A helical minibinder against a HicA family toxin

The target was an addiction module toxin of the HicA family from the Terrabacteria group, and the sequence used may represent one domain of it.

Target sequence: MGDAGGFPSMKATKLRGILKKELGYKVVPKRGKGSHTVYESEEYGRLVWGFHNKRNLAPREVRNVLVRQVGLTIEQAKEVLNVD

The binding site was formed by two helical stretches, the neighbouring loops and a little of a strand, and it mixed glutamates and lysines with a few nonpolar side chains. The binder was a minibinder of 67 residues that presented two helices to this surface.

Starting binder sequence: PSPQAVADHILFRFGRMKRRQIRAQVKAASGESKKARKRLRKRLEAEARREVRRLRRELEAIARRLA

Co-folded model of the target and the binder:
């Protein structure tokens, strides 16, 4: 486990589900560049999703999506993931 | 934590609560068509957005007074 401050690894599809259900992300129907998909939340803005469905995301990747791309604090990100 | 940080955290939890409530309400409407459930969800989402905006205004005003 990389030391990402207690963030878990998880399947890409699980993290995407969390973005949709907990943070209100929805697919933007326009094409992104290449195979990337754009998601948008009214509260948290846009993000670019480029992970293949079969990916198992490392803890650093999970943290990067929630903190850097979504803009959550580390505390909020851990709360969304139900970790302490 | 600063008053603004507290307000932001309250809004974060409020938004998540509203999204859970909407999912539950749409699920409870399982006897309706897919189109009817989509319309219900859109209406509930619009109502929740108004509630979040109202709460944000109030919390940010309070945070400003405490700063």
């Amino acid at each position: 486990m990389g030391d990402a401050g207690g963030f878990p690894s998880m399947k890409a599809t699980k993290l995407r589900g969390i973005l949709k259900k907990e943070l209100g992300y929805k697919v933007v129907p326009k094409r992104g560049k290449g195979s990337h998909t754009v998601y948008e939340s009214e509260e948290y803005g846009r993000l670019v999703w480029g992970f293949h469905n079969k990916r198992n995301l490392a803890p650093r990747e999970v943290r990067n999506v929630l903190v850097r791309q979504v803009g959550l604090t580390i505390e909020q990100a851990k709360e969304v993931l139900n970790v302490d | 934590p600063s008053p603004q940080a507290v307000a932001d955290h309250i809004l974060f939890r409020f938004g998540r609560m509203k999204r859970r409530q909407i999912r539950a309400q749409v699920k409870a409407a399982s006897g309706e068509s897919k189109k009817a459930r989509k319309r219900l969800r859109k209406r509930l989402e619009a109502e929740a957005r108004r509630e979040v905006r109202r709460l944000r205004r109030e919390l940010e005003a309070i945070a400003r007074r405490l700063a």

All structures and outcomes were computed, so each change in binding is a prediction and was never measured. Each variant was made from the best design so far, called the reference, and compared with it.

The first variant combined H to N at position 9 with F to V at position 12, and predicted affinity decreased sharply. In the reference's first helix, H9 hydrogen-bonded to target E79, while F12 rested against target L72, Q76, E79 and V80. The variant could not be placed reliably on the target. Valine would cover much less of that patch than a phenyl ring, but the pair did not reveal which mutation was responsible. Neither was kept.

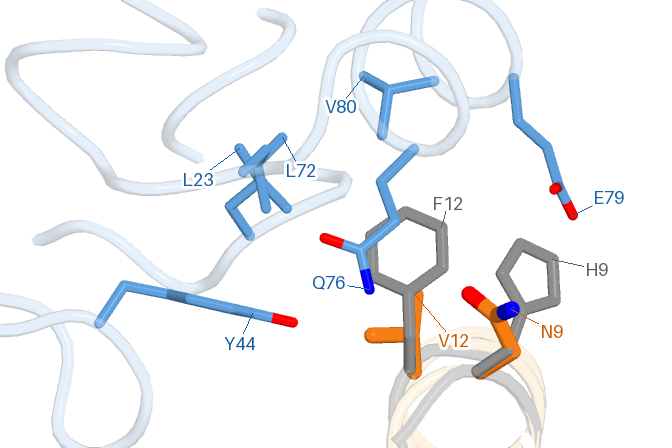
H to N at position 9 and F to V at position 12 are laid onto the reference pose, with old side chains gray, new ones orange, and target L23, Y44, L72, Q76, E79 and V80 blue. Only one of the repeated predictions is pictured each time, with dashes for its possible hydrogen bonds; the description keeps to bonds found in a majority of the models.

R to S at position 23 was predicted to impair binding. Farther along the first helix, this arginine had lain against target K21, hydrogen-bonded to its backbone and formed a salt bridge with target E22. Serine has neither the reach nor the charge to do the same, which may explain why no dependable complex emerged.

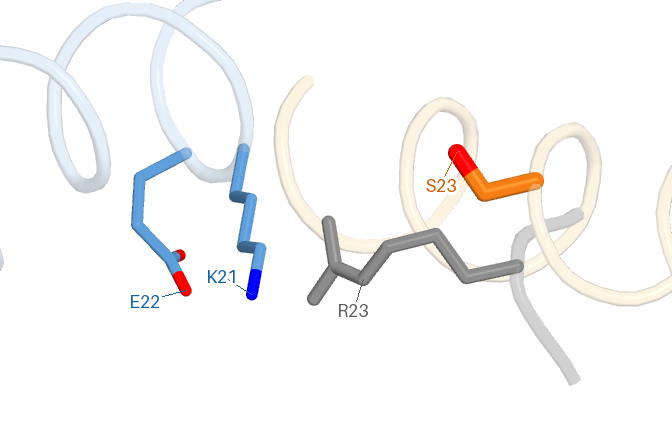
R to S at position 23 is shown with target K21 and E22.

With R to S at position 16, predicted affinity decreased. Binder R16 had formed salt bridges with target E22 and E79 and touched target V80, linking the two helical parts of the site. The variant's position was uncertain, but a small neutral side chain could hardly have spanned that gap.

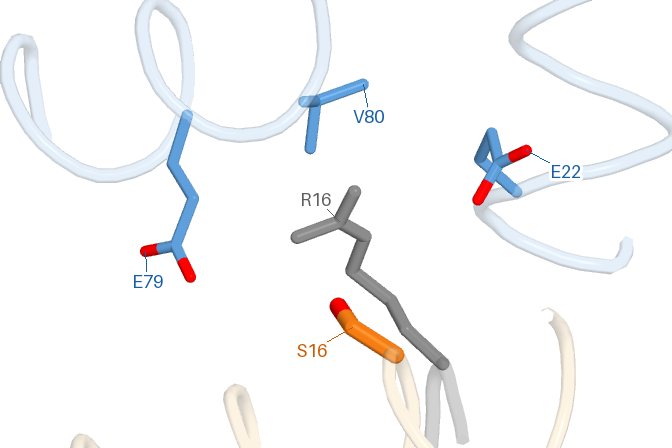
R to S at position 16 is shown with target E22, E79 and V80.

R to V at position 49, in the second helix, was predicted to be tolerated. Valine still lay against target E42 but could not keep the arginine's salt bridge. Binder R53 paired with that glutamate instead, perhaps compensating. Elsewhere, binder R16 settled against target E22, and binder H9 lost its hydrogen bond to target E79. With no clear gain, the starting design remained the reference.

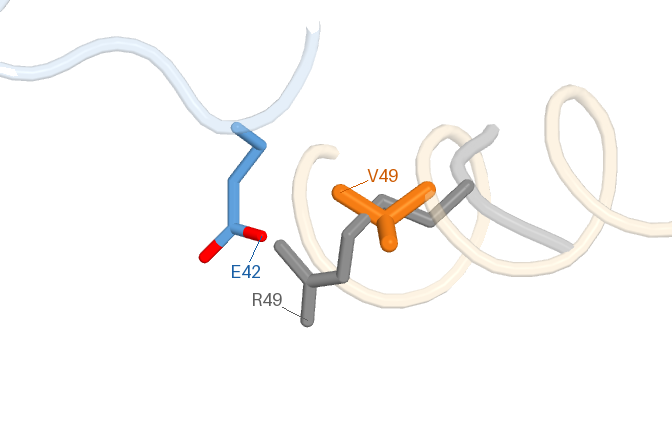
R to V at position 49 is shown with target E42.

E to Q at position 45 lowered predicted affinity. This second-helix glutamate had formed a salt bridge with target K26, and the variant had no well-defined binding mode. Because glutamine is similar in size but neutral, the lost charge was the likely cause.

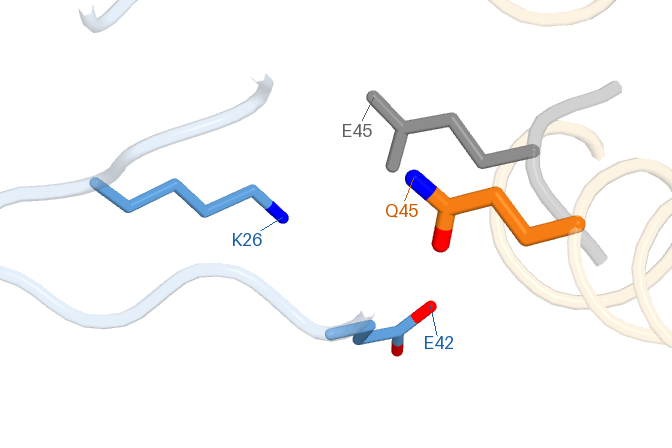
E to Q at position 45 is shown with target K26 and E42.

The mutation R to F at position 19 was predicted to be damaging. From the first helix, the arginine had hydrogen-bonded to the backbone of target E22, leaned on target E22 and L23, and formed a salt bridge with target E43. A phenyl ring offers surface for packing but no hydrogen-bond donor or charge, a plausible reason why the modelled complex became unreliable.

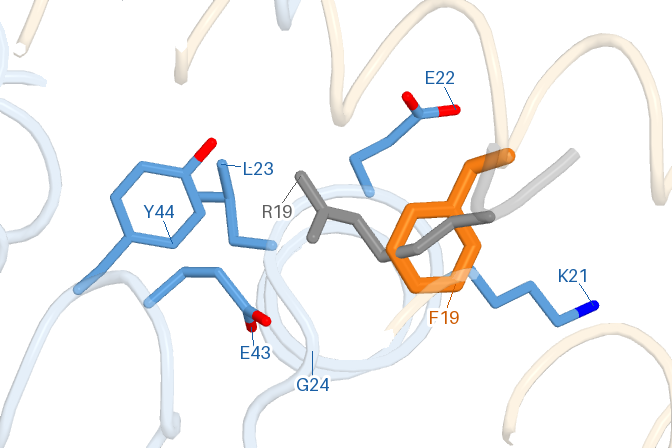
R to F at position 19 is shown with target K21, E22, L23, G24, E43 and Y44.

Predicted affinity fell with R to E at position 23. No trustworthy arrangement was obtained, but glutamate cannot donate the arginine's hydrogen bond to the backbone of target K21, and it would be expected to repel target E22. Together with the serine result, this suggested a preference for a long, positively charged donor.

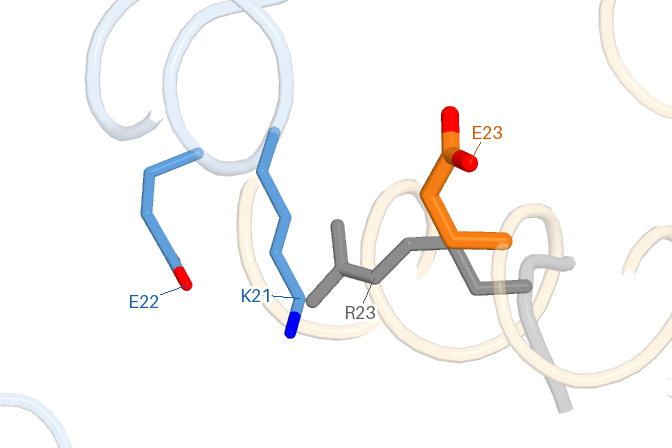
R to E at position 23 is shown with target K21 and E22.

Another variant combined H to D at position 9 with R to K at position 13, and predicted affinity increased. Binder D9 hydrogen-bonded to target Q76, whereas the histidine had engaged target E79, although the new carboxylate lay near that glutamate's like charge. Binder K13 kept the salt bridge to target E79 without the arginine's packing, and binder R53 gained a salt bridge to target E42. This comparison alone could not divide the credit, and both mutations entered the new reference.

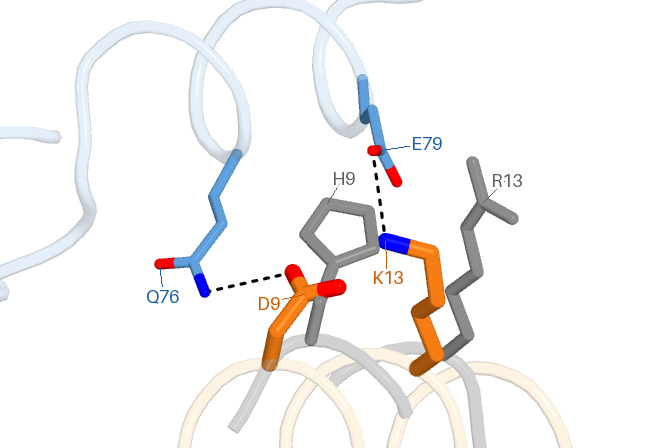
H to D at position 9 and R to K at position 13 are shown with target Q76 and E79.

D to N at position 9 left predicted affinity essentially unchanged. Asparagine preserved the hydrogen bond to target Q76 and removed the like charge near target E79, while binder D8 also bonded to target Q76. The repulsion therefore seemed to cost little, and D9 was retained. Tolerance of asparagine also pointed to valine as the likelier problem in the first variant, though the backgrounds differed.

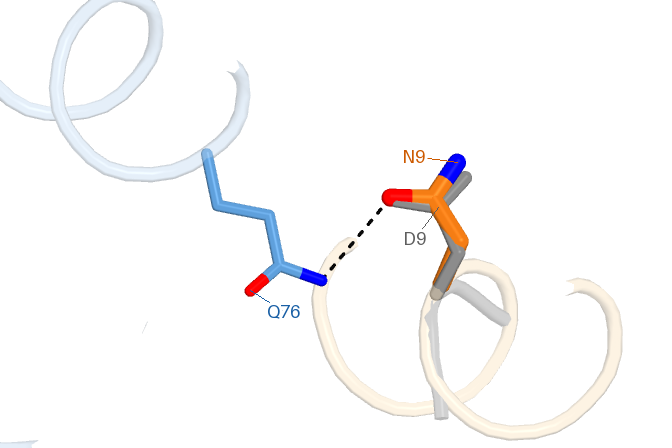
D to N at position 9 is shown with target Q76.

R to N at position 19 was predicted to impair binding severely. In this reference, the arginine stretched across target E22, L23 and G24 and hydrogen-bonded to the backbone of that glutamate. Asparagine can donate hydrogen bonds but is much shorter, and the variant found no convincing fit. Since phenylalanine had also fared poorly, the position appeared to need reach and polar character together.

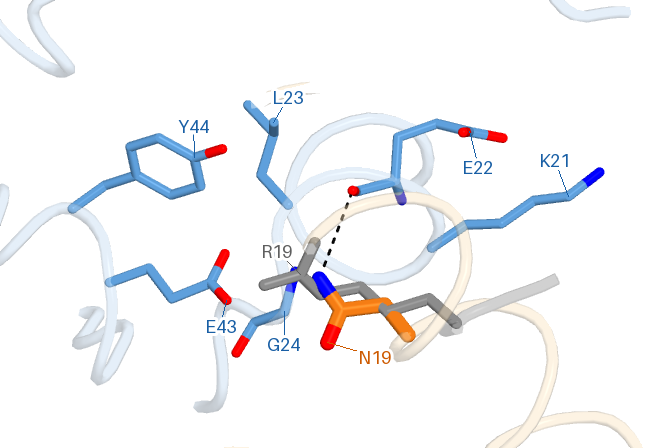
R to N at position 19 is shown with target K21, E22, L23, G24, E43 and Y44.

F to W at position 12 brought a large decrease in predicted affinity. Phenylalanine had occupied the patch formed by target L72, Q76, E79 and V80, and with tryptophan the binder's placement became doubtful. The larger ring system may not have fitted. Being aromatic and hydrophobic was apparently not enough.

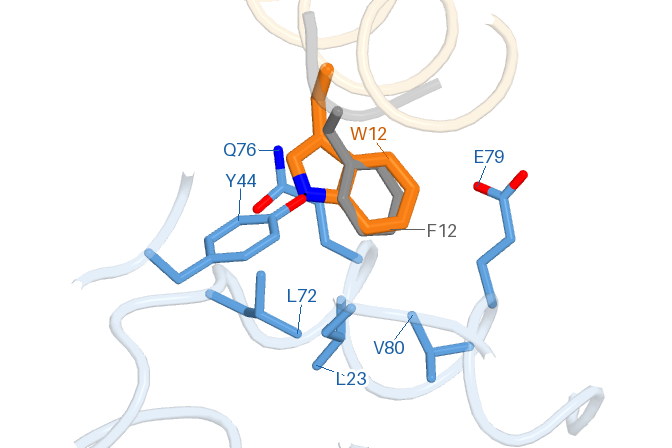
F to W at position 12 is shown with target L23, Y44, L72, Q76, E79 and V80.

D to L at position 9 was predicted to weaken binding. Leucine cannot make the aspartate's hydrogen bond to target Q76, and its own contacts could not be established. Histidine, aspartate and asparagine had each found a hydrogen-bonding partner here, so these polar surroundings probably suited a nonpolar side chain poorly.

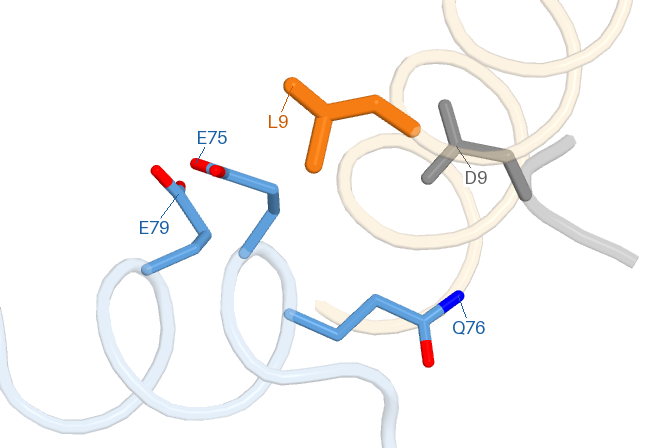
D to L at position 9 is shown with target E75, Q76 and E79.

K to R at position 13 was predicted to improve binding. The salt bridge to target E79 persisted, and binder D9 no longer sat close to that glutamate. Elsewhere, binder L11 came against target E43, and binder R56 hydrogen-bonded to the backbone of target E42 and E43. This variant became the reference. It differed from the start only by H to D at position 9, which isolated that mutation as favorable in the predictions.

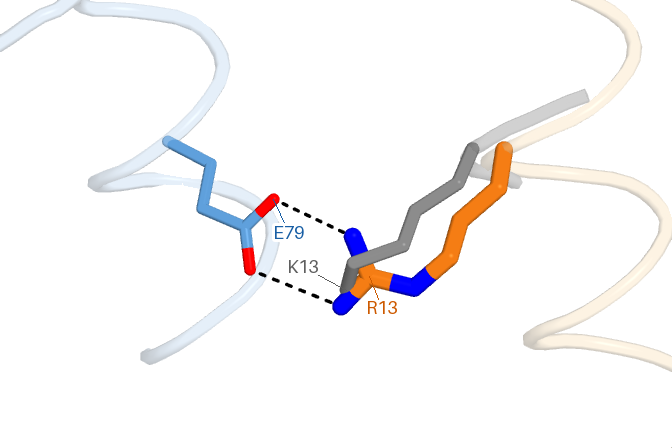
K to R at position 13 is shown with target E79.

For R to S at position 13, predicted affinity decreased. Serine made no lasting contact with the target, so the salt bridge to target E79 disappeared. The newly gained contacts of binder L11 and R56 went too, suggesting that this mutation altered how the whole binder sat.

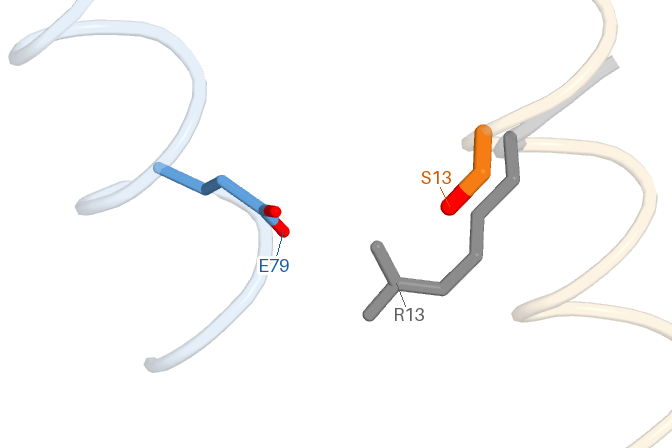
R to S at position 13 is shown with target E79.

D to N at position 8, in the first helix, was predicted to be advantageous and was carried forward. Both side chains only grazed target Q76, and binder R56 lost its hydrogen bond to the backbone of target E43, so the contacts did not explain the gain. Removing a negative charge near an acidic site may have helped.

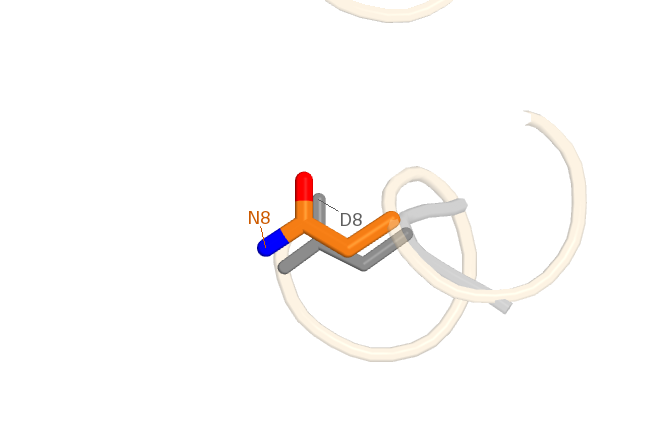
D to N at position 8 is shown with no target residue near enough to be drawn.

Predicted affinity increased with R to K at position 56. From the second helix, arginine had hydrogen-bonded to the backbone of target E42. Lysine bonded to the backbone of both target E42 and E43 and lay against the latter, while binder N8 gained a hydrogen bond to target Q76. The compact ammonium group may have suited this target loop better than the broad guanidinium, and the variant became the reference.

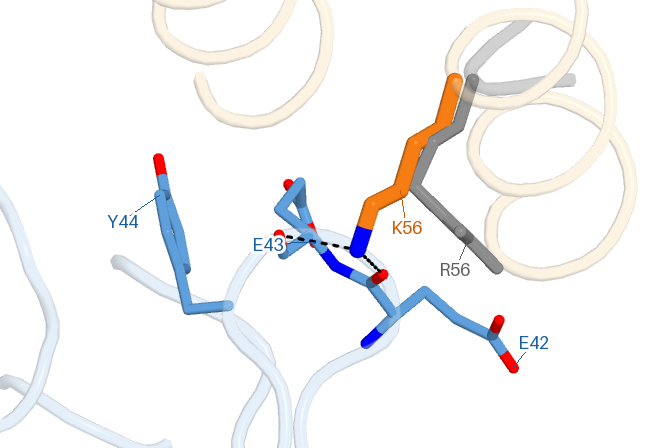
R to K at position 56 is shown with target E42, E43 and Y44.

R to N at position 13 was predicted to be roughly neutral and was not adopted. Asparagine merely brushed target E79, giving up the salt bridge, and binder D9 lost its hydrogen bond to target Q76. The contacts did not explain why this was tolerated when serine had not been. The reference now carried N8 and K56, which may have made the bridge dispensable.

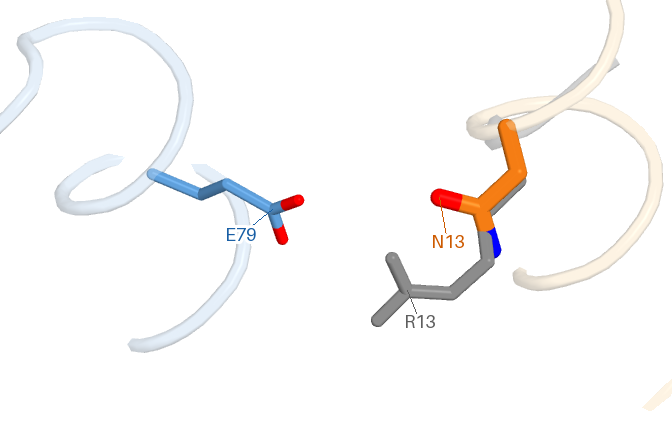
R to N at position 13 is shown with target E79.

The best design overall carried D to N at position 8, H to D at position 9 and R to K at position 56. It was predicted to bind far better than the start, and its interface was modelled with confidence.

Final binder sequence: PSPQAVANDILFRFGRMKRRQIRAQVKAASGESKKARKRLRKRLEAEARREVRRLKRELEAIARRLA

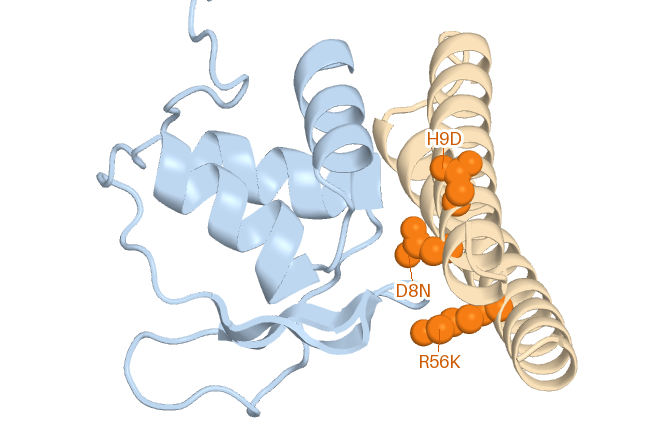
The whole final complex is shown with the target pale blue, the binder pale orange and the side chains that differ from the start as orange spheres.

The predictions favored a binder whose first helix set F12 against target L72, Q76, E79 and V80, followed by R16, R19 and R23 to engage the target's glutamates and the backbone at target K21 and E22. Near target Q76 they favored small polar side chains, with asparagine at binder position 8 and aspartate or asparagine at 9. At binder position 13, arginine outranked lysine and serine, although asparagine matched it in the final background. On the second helix, they preferred lysine at 56 for the loop holding target E42 and E43, and glutamate over glutamine at 45, though its salt bridge to target K26 was not among the final contacts. Binder position 49 accepted either arginine or valine. The predictions argued against replacing the binder's arginines at 16, 19 and 23, against leucine at 9, and against tryptophan, and probably valine, at 12.